Biochemist: This site on the Imm33-like domain-containing protein from Bacteroidota mixes aromatic and aliphatic side chains with charged ones. How does a minibinder cover the greasy parts without leaving polar groups buried and unpaired?

The target sequence is: MHNWATIQKEQQELCSRLQTDWTPIDPNAIIGFNRSLFSGTMPVNGLRHPKHGNATGWYLWTGGEIPLNDDHFFEPIHAGHLLDNYTWLFKYLGLPAGWRFQIDTSGYEDVWFDKSLRIINN

The 86-residue starting binder is: MSRKDDEDRPYGYLSKEVKIVQWVIFLRRVVELTGDKEAYEKFKRLQKELFKLLDAGDPRAYKVLNEIYDFFDEVMEGKDLSGKIR

Predicted starting complex, target first:
Amino acid sequence: MHNWATIQKEQQELCSRLQTDWTPIDPNAIIGFNRSLFSGTMPVNGLRHPKHGNATGWYLWTGGEIPLNDDHFFEPIHAGHLLDNYTWLFKYLGLPAGWRFQIDTSGYEDVWFDKSLRIINN
Amino acid sequence: MSRKDDEDRPYGYLSKEVKIVQWVIFLRRVVELTGDKEAYEKFKRLQKELFKLLDAGDPRAYKVLNEIYDFFDEVMEGKDLSGKIR
């Protein structure tokens, strides 16, 4: 059993430090992830698209590039099912749409806003 | 943030088109998992139109993208994927 209140507090603290809104996720909502996340490959990447339906907008993967020719690269998972093994990622998952992060075990941490994730012209 | 911020990062760069294409493919997978075959077929038709317009550099792509988002929201309203995904 995870302490969700502690995770949410960490999310709120990060959002406050970055001067952005806190956009929590529901454990039953959907994250897109690549299976390399389970292998321990680095870096861990996240980016957040706008929320639609029950999709949080989050993509999580490891390594560098996203292959253009792999329709199955991102697979859906309920957010709560990542929590047991990836609790340390969850502080980043409260960032709103447009935010990205890259982290690795060497202490590298980069968190930034990519406005192209939120701009949709009619 | 400047014009080359993503290119300066050690682990990768993602074009706007890659972000859109991969996101739409993911949303299609979510619709497929609902088991609603009519919604899945409609989503595939919208995706085909979107990718055609993106390939052509046609700004009408963004109108189709908004239609895809609106359709996804409608399809997924009240739906629960328990037992269909982890």

Structural biologist: Every structure and binding effect discussed here is predicted, and none is measured. The binder's first helix lies across target Tyr59, its third helix meets target His52, and loops near its two ends reach target Trp112 and His78. Each round modifies the running best and is compared with it.

Biochemist: What does K19Q+F26L do?

Structural biologist: That variant is expected to be a weaker binder. In the first helix, Gln19 loses the lysine's salt bridge to target Asp114 and hydrogen bond to Ser116, though it reaches Leu47 and His49. Binder Leu26 keeps most of the phenylalanine's partners but loses target Ile30. Either change could be responsible.

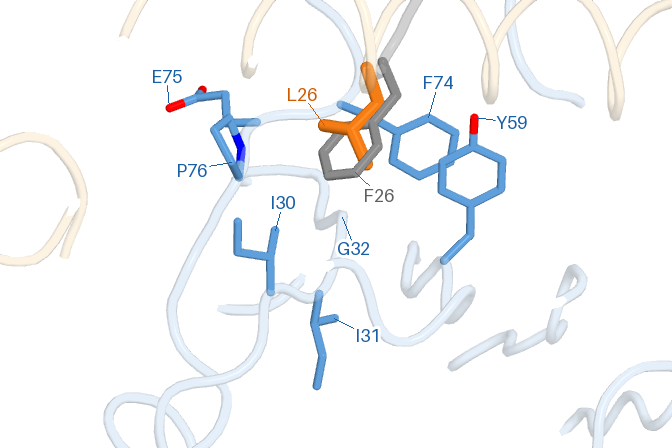
F26L near target Ile30, Tyr59 and Pro76, with the old side chain gray, the new one orange and target residues blue. Here and below, any dashes link polar atoms that lie close in one sampled model; the text goes by what most predictions agree on, which may be fewer bonds.

Biochemist: And N66R?

Structural biologist: Expected binding is about the same. Binder Asn66, in the third helix, only grazes target Ile120 and Asn121, and arginine finds no lasting partner.

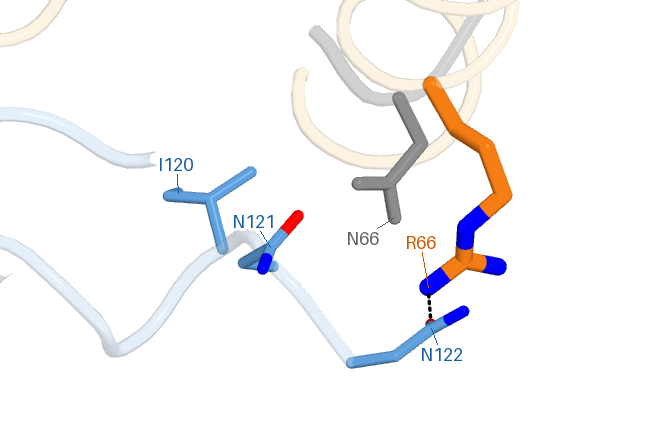
N66R beside target Ile120, Asn121 and Asn122.

Biochemist: What about R86Q, at the binder's tail?

Structural biologist: It is expected to be a comparable binder. Glutamine loses target Phe38 but keeps the backbone-to-backbone hydrogen bond with His78, which needs no particular side chain.

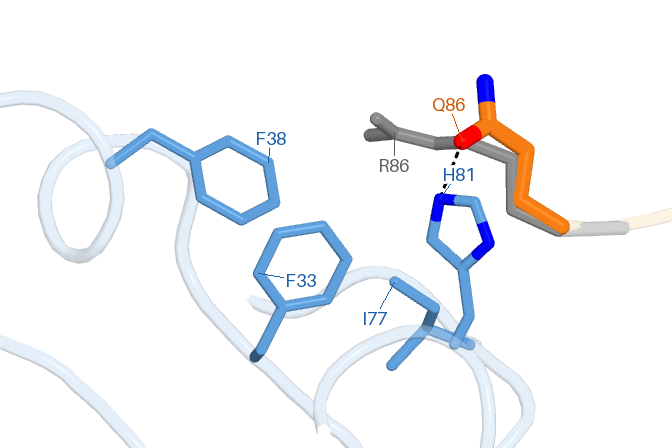
R86Q with target Phe38, Ile77 and His81.

Biochemist: How does K19T+L81E fare?

Structural biologist: A weaker binder is expected. Threonine cannot form the lysine's salt bridge, and glutamate puts a charge where the binder's loop leucine meets target Ile30. Both are plausible costs, but the complex is too uncertain to show the new contacts.

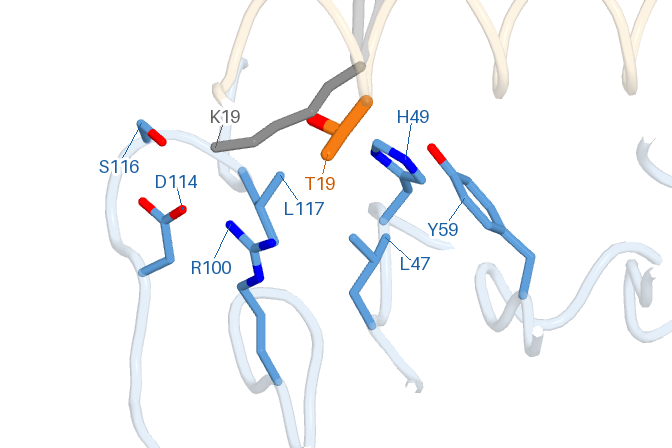
K19T with target Asp114, Ser116 and Leu117.

Biochemist: And F26L+V30S?

Structural biologist: This pair is also expected to bind more weakly, with no reliable placement on the target. Both changes remove hydrophobic bulk from the first helix near target Ile30 and Pro76, which may leave that patch poorly covered.

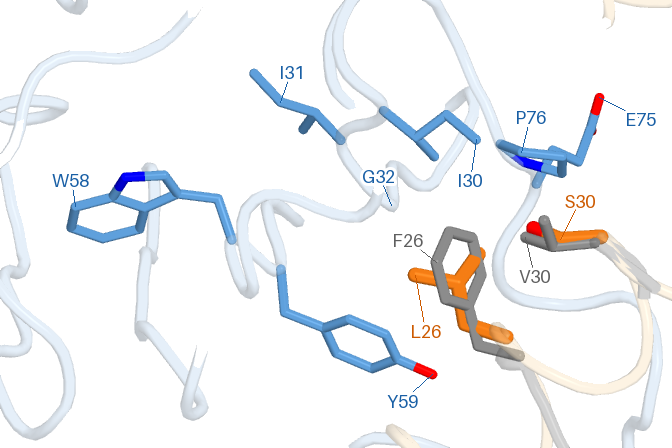
F26L+V30S near target Ile30, Tyr59 and Pro76.

Biochemist: What happens with D6F?

Structural biologist: It is expected to be a far stronger binder, and becomes the running best. Binder Asp6, in the opening loop, forms a salt bridge with target Arg100 and a hydrogen bond with Trp112, but sits near the negative Asp114. Phenylalanine gives up those bonds and rests against Trp112 and Asp114. Aromatic packing and relief of repulsion probably outweigh the loss. Nearby contacts rearrange too, with binder Leu14 leaving target Trp61 and Ile66.

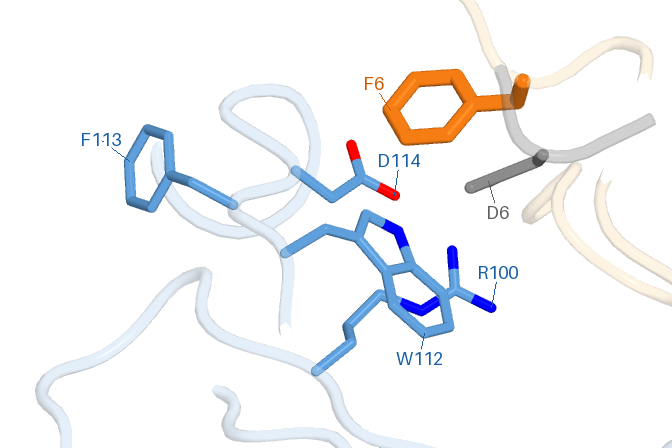
D6F beside target Arg100, Trp112 and Asp114.

Biochemist: With Phe6 in place, what does K79V+R86Q do?

Structural biologist: Predicted binding hardly moves. Binder position 79, in a loop, only brushes target Asn54 with either side chain, while Gln86 again preserves the backbone pairing with target His78.

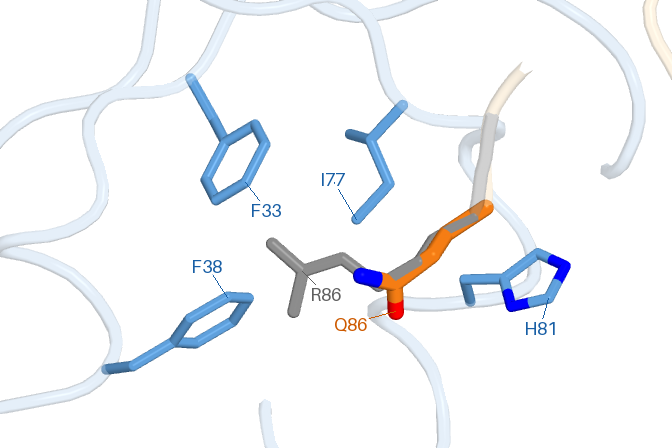
R86Q near target Phe38, Ile77 and His81.

Biochemist: And K79V alone?

Structural biologist: It is expected to be neither stronger nor weaker as a binder. Contact with target Asn54 stays marginal, so the lysine's charge seems to contribute little.

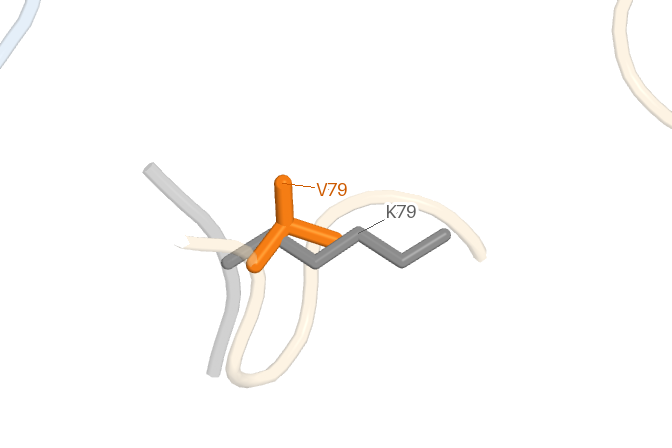
K79V, with no target residue close enough to be drawn.

Biochemist: What about K19L?

Structural biologist: Leucine is expected to make a weaker binder. It adds packing against target His49 and Ile120 but loses the hydrogen bond to Ser116. Since the glutamine and threonine variants also fall behind, lysine's combination of reach and a charged, hydrogen-bonding tip may be what suits this spot.

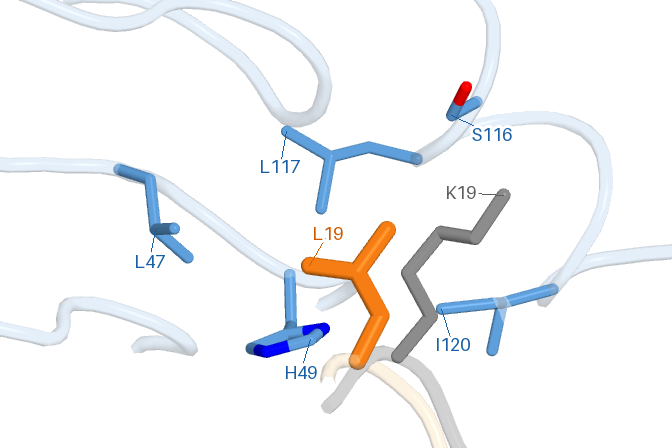
K19L among target His49, Ser116, Leu117 and Ile120.

Biochemist: How does E32R turn out?

Structural biologist: The expectation is a far weaker binder. Glu32, in the binder's first helix, has no stable target partner, and arginine merely skims target His72. Binder Leu14 loses some packing while other contacts form, but the contacts do not explain so large a drop.

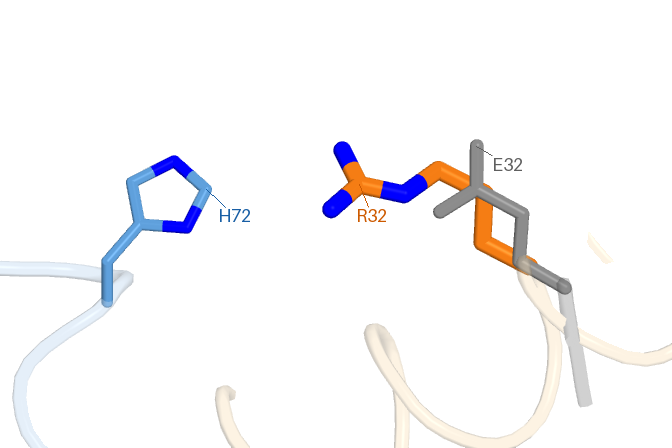
E32R near target His72.

Biochemist: And R9A+N66P?

Structural biologist: That gives a binder of similar expected strength. Ala9, in the opening loop, loses the salt bridge to target Asp110 but still touches Trp112, suggesting that the bridge is dispensable. Binder Pro66 makes no persistent contact, and proline's tendency to disrupt helices brings no evident net cost.

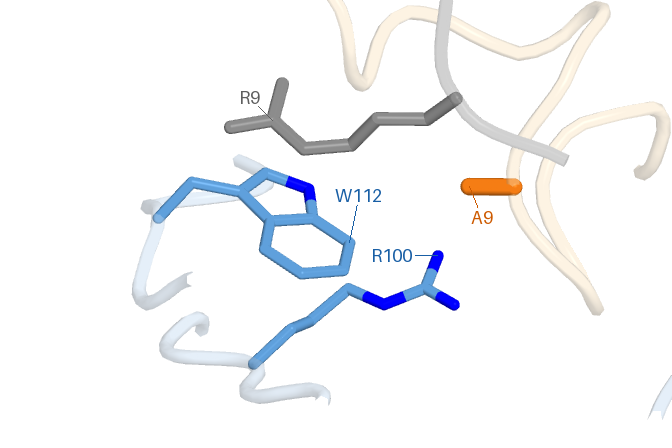
R9A near target Arg100 and Trp112, with the old binder laid onto the new pose.

Biochemist: What comes of R29Q+L81I?

Structural biologist: It is expected to be a much weaker binder. Position 29, in the first helix, trades packing against target Pro76 for hydrogen bonds to the backbone of Asp71 and Phe74. Binder Ile81 still meets target Ile30. New hydrogen bonds may not repay the cost of shedding water, but neither change is isolated here.

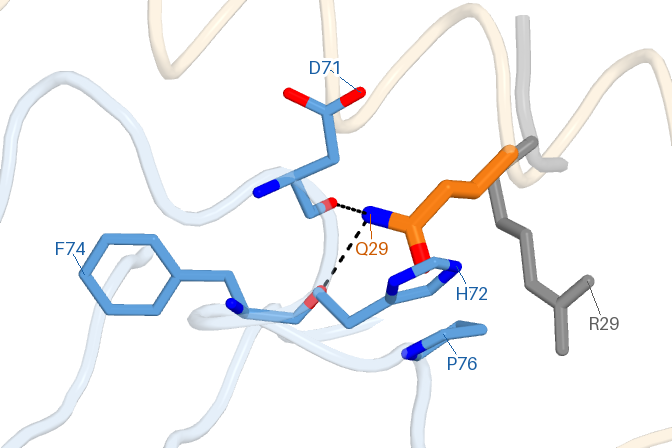
R29Q with target Asp71, His72, Phe74 and Pro76.

Biochemist: And L14P+D73Y?

Structural biologist: A far weaker binder is predicted, sitting in a shifted position. In the opening loop, Pro14 touches target Trp61 in place of Leu47, Arg100 and Leu117. In the third helix, Tyr73 loses the aspartate's hydrogen bonds to target His52 and the Gly53 backbone. A stiffened loop, the lost bonds or both could be responsible.

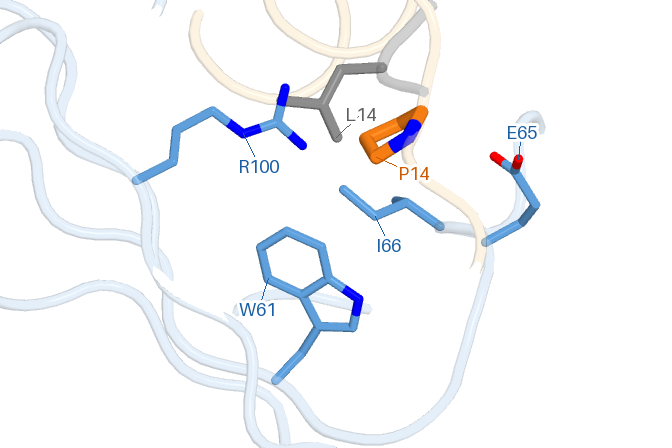
L14P near target Trp61, Ile66 and Arg100, with the old binder laid onto the new pose.

Biochemist: What does W23N+N66K do?

Structural biologist: This pair is expected to be a stronger binder, and both changes join Phe6 in the running best. In the first helix, Asn23 keeps the tryptophan's contacts with target His49 and Tyr59, including the backbone hydrogen bond. It loses Gly57 but adds a side-chain hydrogen bond to Tyr59. Binder Lys66 only grazes target Ile120. The added bond is an appealing explanation, although the credit cannot be assigned to either change alone.

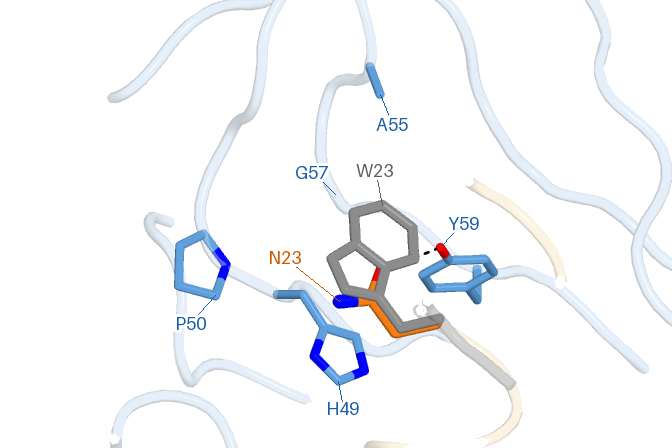
W23N beside target His49, Gly57 and Tyr59.

Biochemist: On that background, what about I25H?

Structural biologist: Expected strength stays level. Either side chain lies against target Asp71 from the first helix, and a new hydrogen bond from binder Arg28 to that residue's backbone brings no clear benefit.

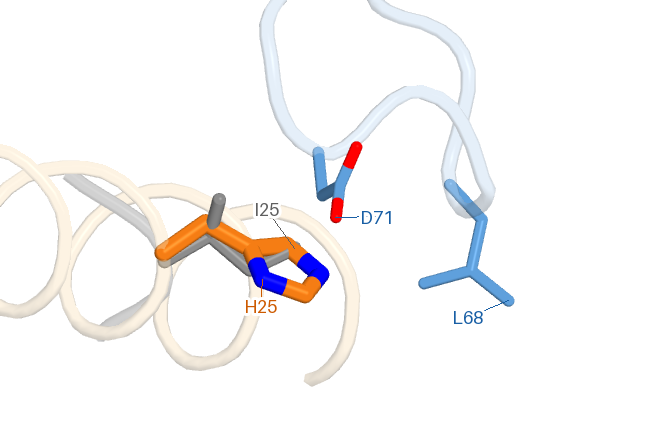
I25H near target Leu68 and Asp71.

Biochemist: And F26R+I85L?

Structural biologist: That variant is expected to be a far weaker binder, and its placement is unreliable. Arginine would bring charge into the largely hydrophobic patch around binder Phe26, while Leu85 could alter the tail's fit against target Ile30 and Pro76. Both explanations are inferences from the old contacts.

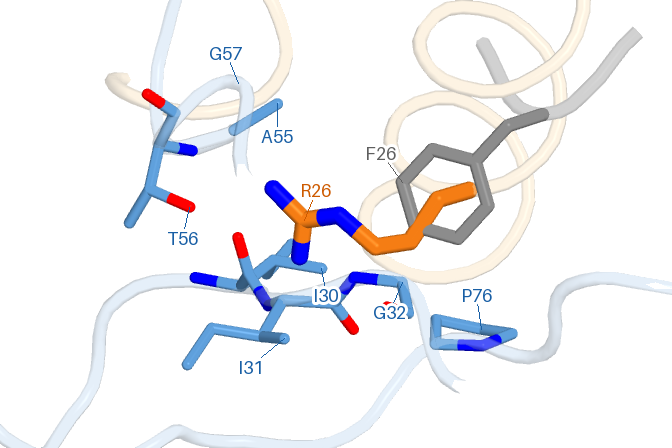
F26R near target Ile30, Gly32 and Pro76, with the variant laid onto the earlier design's pose.

Biochemist: How does F26V fare?

Structural biologist: Valine is expected to yield a much weaker binder. The design docks differently, with Val26 leaving target Ile30, Gly32, Glu75 and Pro76 for Leu47 and His49, while still touching Tyr59 and Phe74. This short, branched side chain probably cannot span the original patch.

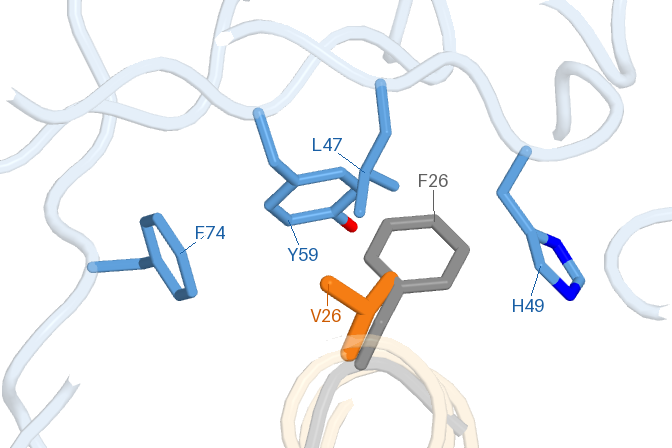
F26V with target Leu47, His49, Tyr59 and Phe74, the old binder laid onto the new pose.

Biochemist: What about F26M+R86W?

Structural biologist: It is expected to bind about as well as the running best. Binder Met26 retains nearly all the phenylalanine's partners, including target Ile30, which leucine and valine miss where their contacts can be seen. Binder Trp86 adds packing against target Phe38 and His81. Methionine may be long enough to substitute, or tryptophan may be offsetting a loss.

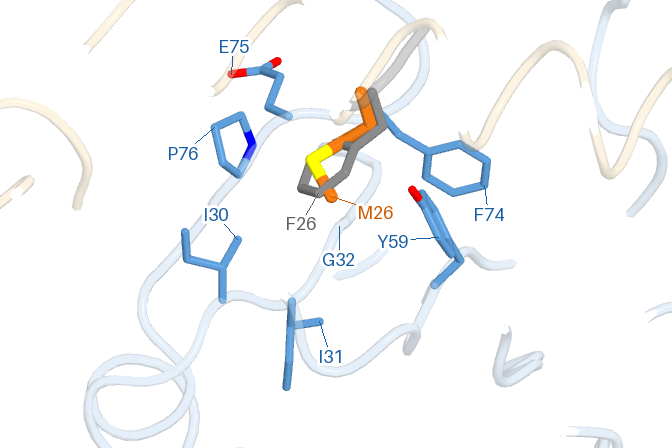
F26M among target Ile30, Tyr59, Phe74 and Pro76.

Biochemist: And R29E?

Structural biologist: No real difference in binding is expected. Glutamate loses the arginine's hydrogen bond and packing with target His72, keeping only glancing contacts. Arginine thus seems unnecessary here, which cautions against blaming its removal for the R29Q+L81I result.

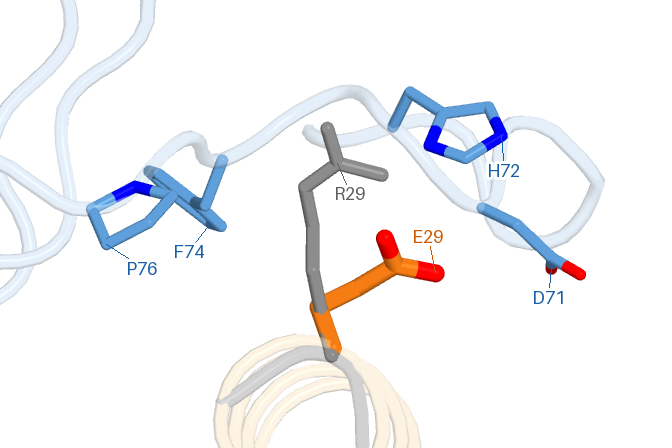
R29E near target Asp71 and His72.

Biochemist: Which design comes out best overall?

Structural biologist: The one carrying D6F+W23N+N66K. It is expected to be a far stronger binder than the start, and its interface is modelled with confidence.

Its sequence is: MSRKDFEDRPYGYLSKEVKIVQNVIFLRRVVELTGDKEAYEKFKRLQKELFKLLDAGDPRAYKVLKEIYDFFDEVMEGKDLSGKIR

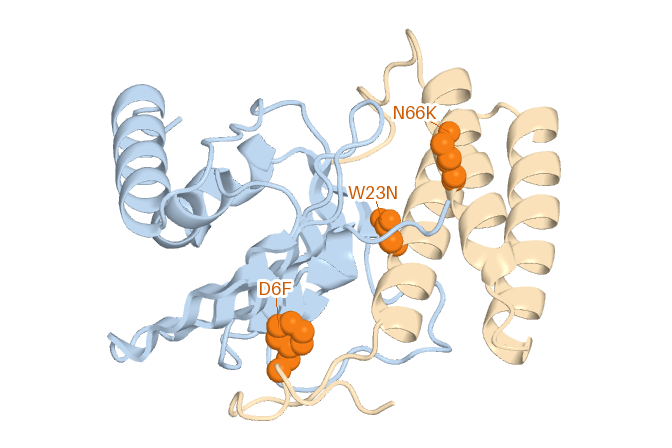
The final complex, with the target pale blue, the binder pale orange and the side chains changed by D6F+W23N+N66K as orange spheres.

Biochemist: So what does this target want from a binder?

Structural biologist: The predictions favor an aromatic side chain over an acid at binder position 6, against target Trp112 and Asp114. Along the first helix, they favor Lys19 reaching target Ser116 and Asp114, and a large hydrophobic residue at 26 spanning target Ile30, Tyr59 and Pro76, with phenylalanine best supported. Binder Asn23, hydrogen-bonded to target Tyr59, is favored in company with Lys66.

Binder Leu14, Asp73 and Ile85 also sit in the interface and look worth keeping, though that evidence comes from paired changes. Binder positions 25, 66, 79 and 86 appear more forgiving. The predictions argue against replacing Lys19, putting a short or charged residue at 26, or introducing arginine at 32, even though that position lies at the very edge of the interface.